# Mutations at the interface of a minibinder with ribosomal protein uL22

The target was large ribosomal subunit protein uL22 from Rhodospirillum centenum. Its site centred on an exposed β-strand where hydrophobic and basic side chains lay together.

Target sequence: MGKPAAERRLSENEAQAFARLIRSSPRKLNLVAQLIRGKAAGEALALLTFSKRRVAGEVKKVLQSAIANAENNHQLDVDRLYVSHATVGRALVMKRFHARARGRGARVEKWFSNLTVVVRERADEPVQEAAE

Starting 84-residue minibinder: HEEDLSEEELEKKIPQALRRLFGLAKTDEQLREIIRELNEYFEERGVPFHAEIEGDWIIINLNVDYETLKLIREFSEIMKKRYQ

Backbone model:
């Protein structure tokens, strides 16, 4: 459904951000969302910054918002944040009411998706056990 | 003046206006209400437009022109006041 993402109940060590109607199909957007799932926030930002995928900038904006929320509104330690969820949803298909058929199978549909990003503060030991 | 926007600019602005409008809904019921009333708003004014929910998608048929953008923005302001 193209509805806004359902409001998610967050634990105290989480923060989220979302963007609606990103101009991309869910499949293409999810390819980028997959890159950042489970990554430390800094690593995720780097991956998005250097990604050549068109929608990476949109995903980066959402991640930056989630990180800012974590720091400013939840007082979480940014250096311990990781991406716990990056969820893509279906939103909108925009069609021209009277399509202009110009041969070559003219494209008359535009696809839009929603993105939710949740960051969480790690609670584990930062040293040796993380390598496992 | 916005009446002179290119089709390319309208194709960017119309989805942005729809994003702001649909973002007013916090529940499925509110979204369905907004869509129903949006369809009525356009019908009353004789401007081609139709939105419906199909599965997880909102499917919208519209013209890419300034009149459509204007009506979406006007309706959005009405709904903003209702949800304040």
């Amino acid at each position: 459904m193209g509805k806004p993402a359902a409001e998610r109940r967050l634990s105290e060590n989480e923060a989220q951000a979302f963007a609606r109607l990103i101009r991309s199909s869910p499949r293409k957007l999810n390819l980028v969302a997959q890159l950042i799932r489970g990554k430390a926030a800094g690593e995720a930002l780097a991956l998005l910054t250097f990604s050549k995928r068109r929608v990476a900038g949109e995903v980066k904006k959402v991640l930056q918002s989630a990180i800012a929320n974590a720091e400013n509104n939840h007082q979480l330690d940014v250096d311990r944040l990781y991406v716990s969820h990056a969820t893509v949803g279906r939103a909108l298909v925009m069609k021209r009411f009277h399509a202009r058929a110009r041969g070559r199978g003219a494209r008359v549909e535009k696809w839009f998706s929603n993105l939710t990003v949740v960051v969480r503060e790690r609670a584990d030991e930062p040293v040796q056990e993380a390598a496992e | 003046h916005e009446e002179d926007l290119s089709e390319e600019e309208l194709e960017k602005k119309i989805p942005q206006a729809l994003r702001r409008l649909f973002g007013l809904a916090k529940t499925d019921e509110q979204l369905r209400e907004i869509i129903r009333e949006l369809n009525e708003y356009f019908e009353e004014r004789g401007v081609p437009f139709h939105a419906e929910i199909e599965g997880d998608w909102i499917i919208i048929n519209l013209n890419v022109d300034y009149e459509t953008l204007k009506l979406i923005r006007e309706f959005s302001e009405i709904m903003k006041k209702r949800y304040q």

All structures and binding effects here were predicted by a model, and experiments might show otherwise.

In the starting design, binder strand 2 paired through the backbones of I58, I60 and L62 with the target between A91 and F97. Binder helix 1 lay alongside, meeting target L21, M94, R96, K110 and F112. Each trial mutated the parent, meaning the best design up to that point.

## Helix 1 and the entry to strand 2

In trial 1, R19S was slightly inferior to the parent by the score. The helix 1 arginine had rested against target L21 and hydrogen-bonded to the backbone of target R20. Serine only grazed these residues, probably for lack of reach.

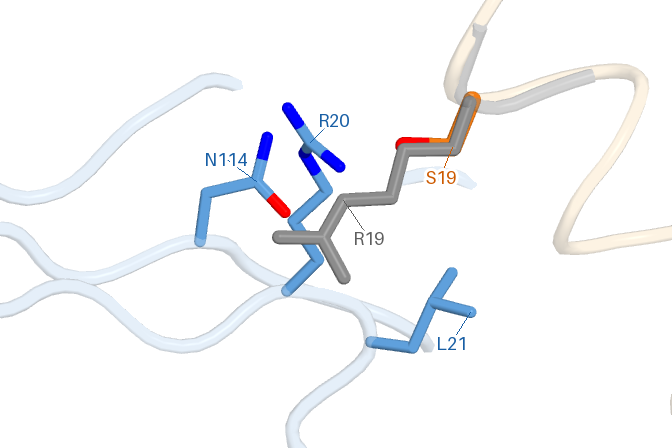
R19S beside target R20, L21 and N114, with the old side chain gray, the new one orange and target residues blue. Dashes in these pictures mark polar contacts in a single prediction; some don't hold up in repeat predictions, and the text doesn't count them.

Trial 2, E11M + D56E + D65V + S76I, scored as far inferior. The binder could not be placed reliably. Methionine could not keep the salt bridges from binder E11 to target R96 and K110, a plausible cost that was not isolated.

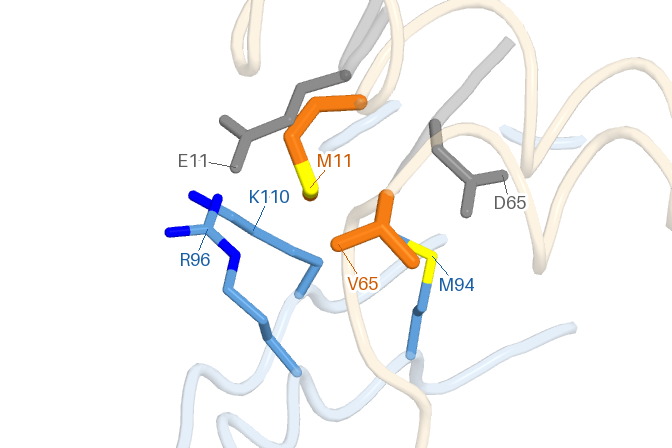
E11M and D65V, with target M94, R96 and K110.

D56E alone, in trial 3, left the score about level. This loop residue still touched target R90 but gave up its hydrogen bonds to target M1 and G2. Those bonds thus seemed dispensable, and D56E alone did not explain trial 2.

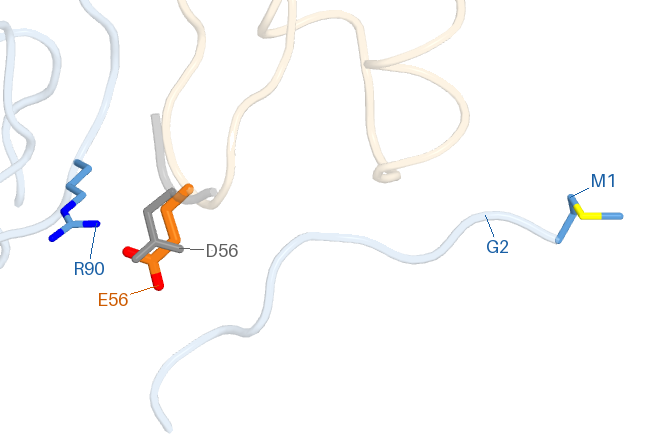
D56E near target M1, G2 and R90.

Trial 4 combined P15A + D56E + W57Y + N61D and scored on a par with the parent. In a shifted pose, binder A15 kept target F112 but not M94, and Y57 covered less of the target than tryptophan had. Binder D61 gained a salt bridge to target R107, so gains may have offset losses.

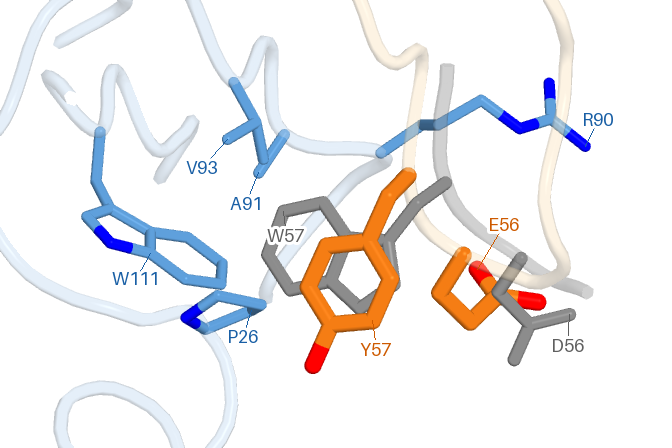
W57Y and D56E, with target P26, R90, A91, V93 and W111.

## The middle of strand 2 and the neighbouring helix

In trial 5, Q16E + I60L was superior by the score and became the parent. Binder L60 kept the backbone bonds to target V93 and K95 and touched M94 as well as L92, while E16 in helix 1 only brushed target L21. Leucine may have fitted that hydrophobic pair better, although the mutations were not separated here.

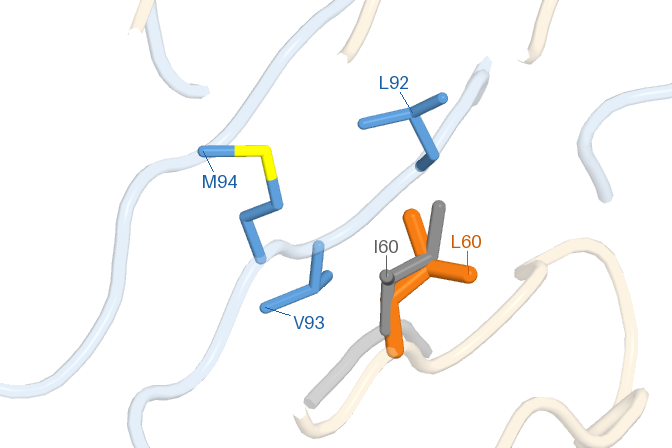
I60L against target L92, V93 and M94.

The score rated trial 6, E43S + I59F + L60V + R73K, far inferior. Binder F59 retained target V93 but lost K95, and binder W57 lost target P26 and A91. Binder V60 kept leucine's partners, and positions 43 and 73 remained off the interface. The bulky ring may have disturbed the strand's fit, but no single cause was established.

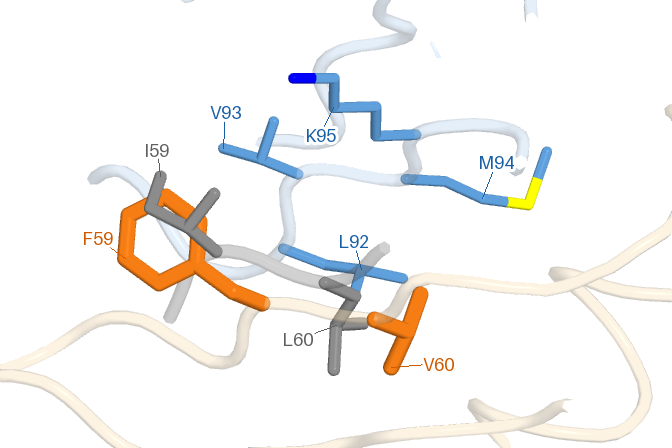
L60V and I59F along target L92, V93, M94 and K95.

Trial 7, E8W + E11F + F49V + L60W, gave an inferior score. The binder took a different pose, with W60 bonding to the backbone of target L92 instead of V93 and K95. Binder F11 lay against target R90 and W111, without glutamate's salt bridges. Added bulk and lost charge could each have favored the altered pairing.

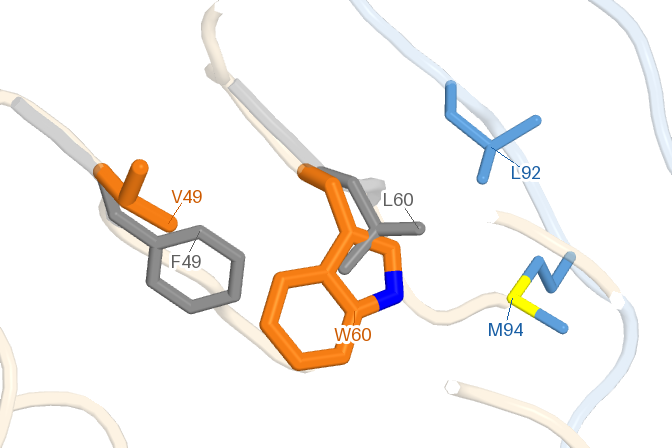
L60W and F49V, with target L92 and M94.

With G23D + I59V, trial 8 was inferior by the score. The pose shifted, and D23 in binder helix 1 formed a salt bridge with target R20 where glycine had made no stable contact. The shorter binder V59 lost target V93, however, suggesting that the new charge pair did not make up for poorer packing.

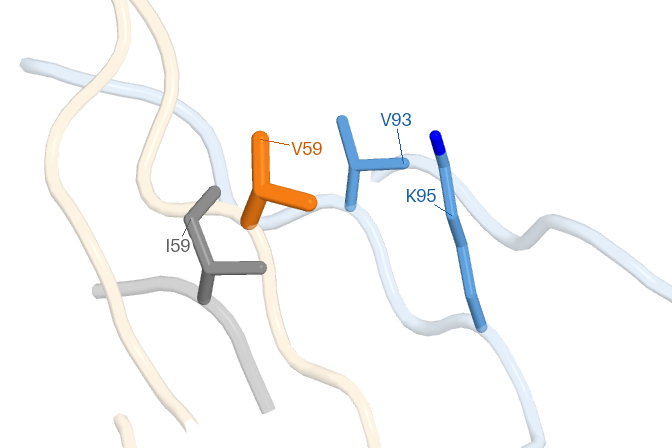
I59V beside target V93 and K95.

Trial 9 tested R20N in binder helix 1, which proved inferior by the score. Neither side chain held a target contact, so direct contacts offered no explanation. Elsewhere, binder E11 and P48 lost packing against target K110 and F97, respectively, while other contacts formed.

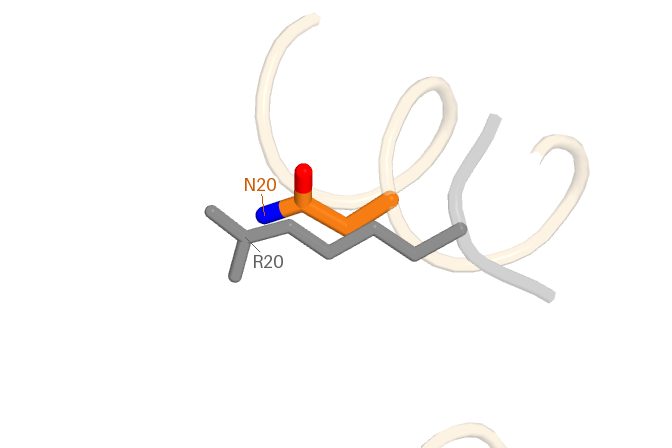
Binder mutation R20N, with no target residue near enough to draw.

In trial 10, L60I was probably inferior by the score. Isoleucine kept the backbone bonds but lost side-chain contact with target L92 and M94, and binder I58 lost its bond to target A91. Because binder E16 remained, this reversal tentatively credited leucine for the gain in trial 5.

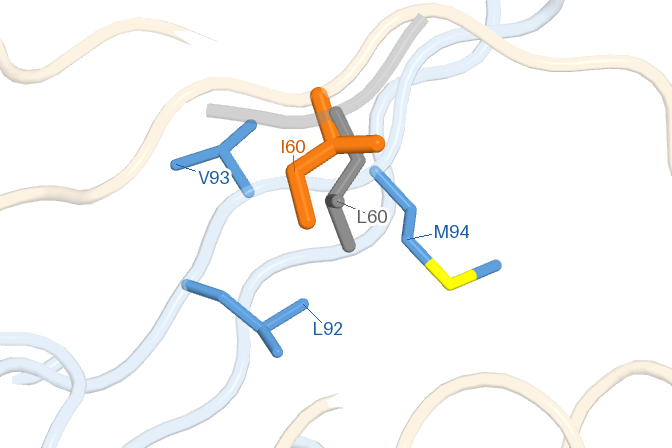
L60I with target L92, V93 and M94.

Trial 11 paired R19S + L60I and scored as inferior. Binder S19 exchanged packing against target R20 and L21 for a hydrogen bond to R20, while binder I60 reached target L92 but not M94. Reduced coverage of both patches agreed with the direction of the single mutations.

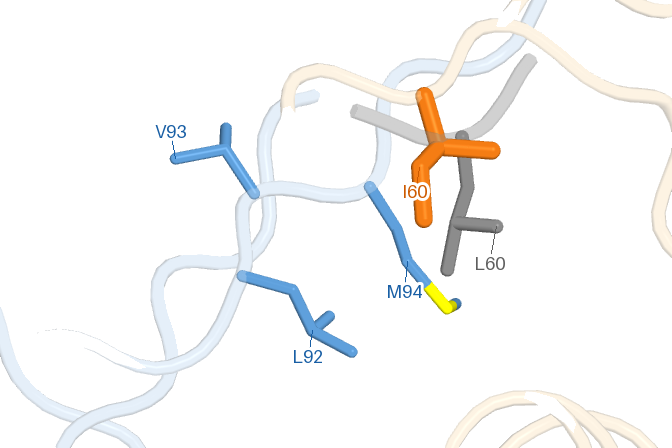
L60I from the double mutant, beside target L92, V93 and M94.

## Strand 2 and its flanks

R20N + H50E + W57V + E67R, in trial 12, was slightly superior by the score, and all four mutations were carried forward. Binder V57 retained target R90, L92 and W111 from tryptophan's wider footprint. In strand 1, E50 settled against target F97, which histidine had only skimmed, while binder N20 and R67 made no lasting contact. Valine's preference for strands may have helped, but its effect was not isolated.

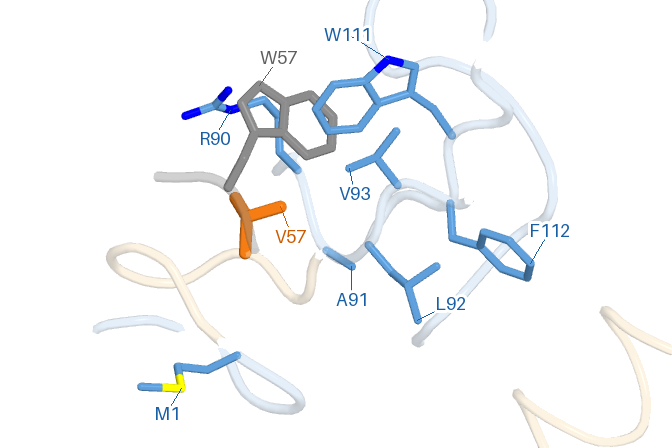
W57V among target residues including R90, L92, V93 and W111.

Trial 13, R19I + V57G + N61D + L62P, was far inferior to the new parent by the score. No dependable placement emerged. Binder L62 had paired with the backbone of target K95 and F97, and proline lacks the amide hydrogen used in such pairing. Glycine also removed the side chain facing target W111, so either mutation could have undermined the strand.

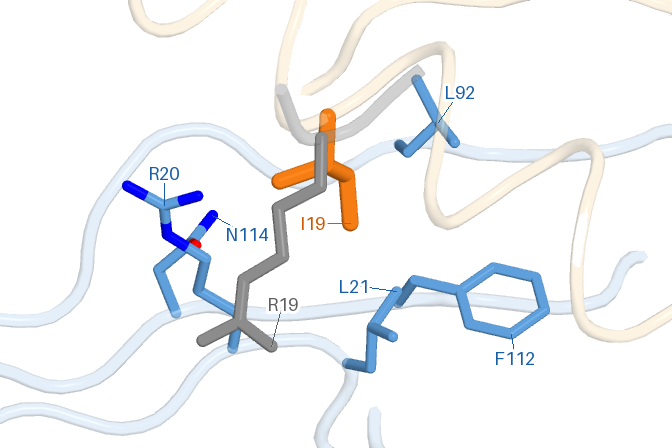
R19I with target R20, L21, L92, F112 and N114.

For V57Y in trial 14, the score was probably inferior. Tyrosine kept target W111, traded R90 and L92 for P26 and V93, and hydrogen-bonded to R27. The pose shifted and binder E50 left target F97, so accommodating the ring may have cost contacts elsewhere.

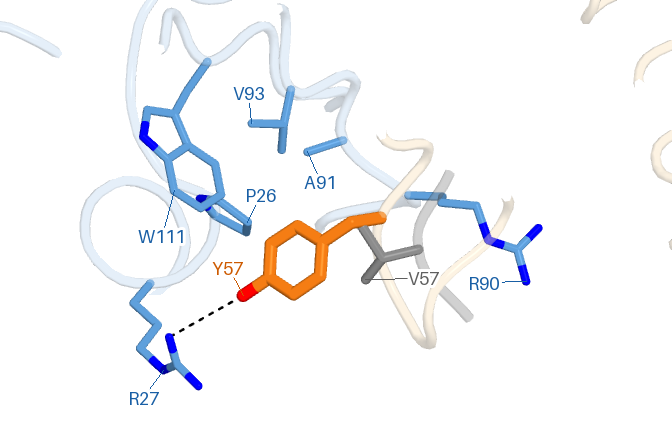
V57Y among target residues including P26, R27, V93 and W111.

Trial 15 applied L60I to the current parent; it was superior by the score and was retained. Here leucine had touched target L92 but not M94, whereas isoleucine reached both with the backbone pairing intact. The contrast with trials 5 and 10 suggested that the surrounding binder residues determined which isomer could cover both.

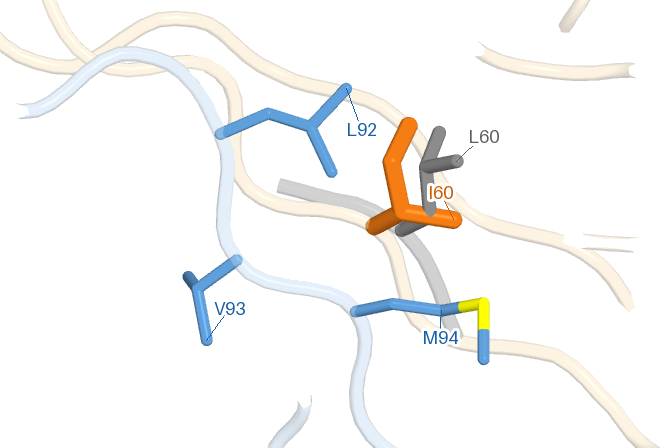
L60I in the V57 background, with target L92, V93 and M94.

## Helix 1 and the exit from strand 2

In trial 16, R19I + Q30E + N63D + I78K was about equal to the parent by the score. Binder I19 lacked arginine's salt bridge to target E58 but lay against target R20 and L21. Binder D63 gained a hydrogen bond to target H98, and positions 30 and 78 stayed out of contact. Nonpolar packing and the new bond may have compensated for the lost charge pair.

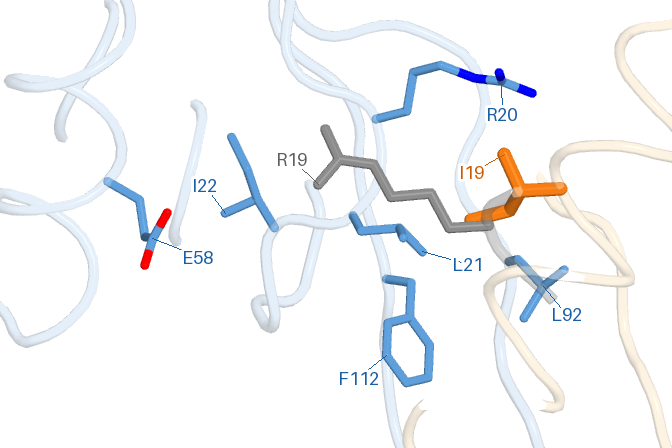
R19I near target residues including R20, L21 and E58.

Trial 17 introduced E50V + L62D, with an inferior score. Binder V50 lost target F97, and binder D62 lost both its contact with target M94 and its backbone bond to F97. Aspartate did form a salt bridge with target R96, but binder E7 and E11 lost theirs as the pose shifted. The new charge appeared merely to replace existing partners while shortening the strand pairing.

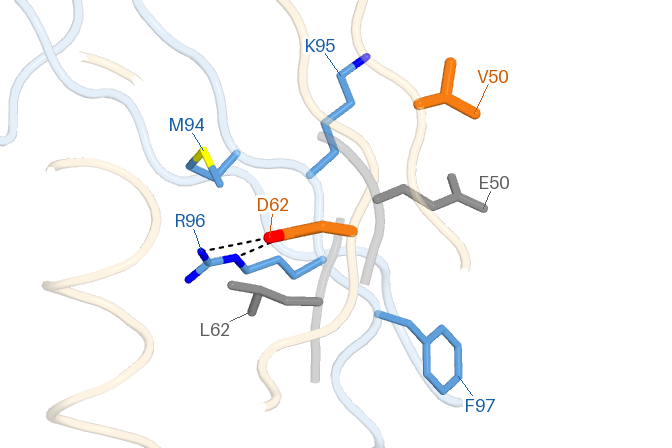
L62D and E50V, with target M94, K95, R96 and F97.

In trial 18, R19S was far inferior by the score. Serine kept a hydrogen bond to the backbone of target L21 but lost the packing there and the salt bridge to target E58. Binder L18 and I60 also lost target M94. The penalty exceeded that in trial 1, perhaps because arginine had not engaged target E58 in the starting design.

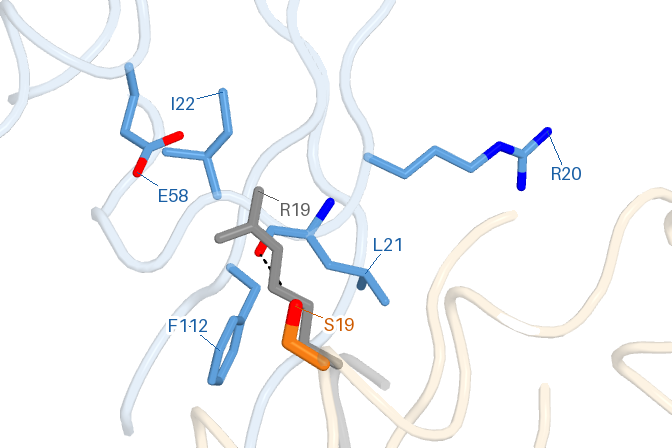
R19S with target R20, L21, I22, E58 and F112.

## The interface as a whole

The best design came from trial 15 and was far superior to the start by the score. It carried Q16E + R20N + H50E + W57V + E67R, with position 60 restored to isoleucine, and its interface was predicted with moderate confidence.

Final sequence: HEEDLSEEELEKKIPEALRNLFGLAKTDEQLREIIRELNEYFEERGVPFEAEIEGDVIIINLNVDYRTLKLIREFSEIMKKRYQ

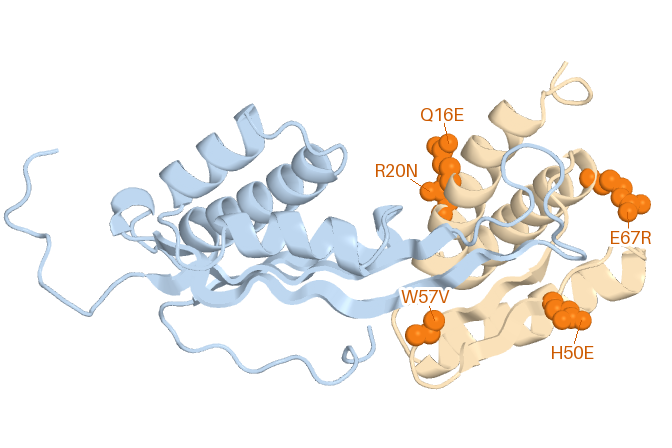
The final complex, with the target pale blue, the binder pale orange and side chains that differ from the start as orange spheres.

The predictions favored a binder strand paired with target A91, V93, K95 and F97 through positions 58, 60 and 62, whose aliphatic side chains covered target L92 and M94. Position 60 took leucine or isoleucine, depending on its surroundings. Binder I59 against target V93 was never bettered, and valine sufficed at 57 beside target R90 and W111. In helix 1, the favored arrangement placed acidic E7 and E11 against target R96, and a substantial side chain at 19 against target L21. Arginine there could also reach target E58, while isoleucine was tolerated in one combination.

The predictions disfavored serine at binder position 19. On the weaker evidence of combined mutations, they also argued against removing the charge at 11, placing glycine at 57, replacing isoleucine at 59, using valine or tryptophan at 60, and putting proline or aspartate at 62.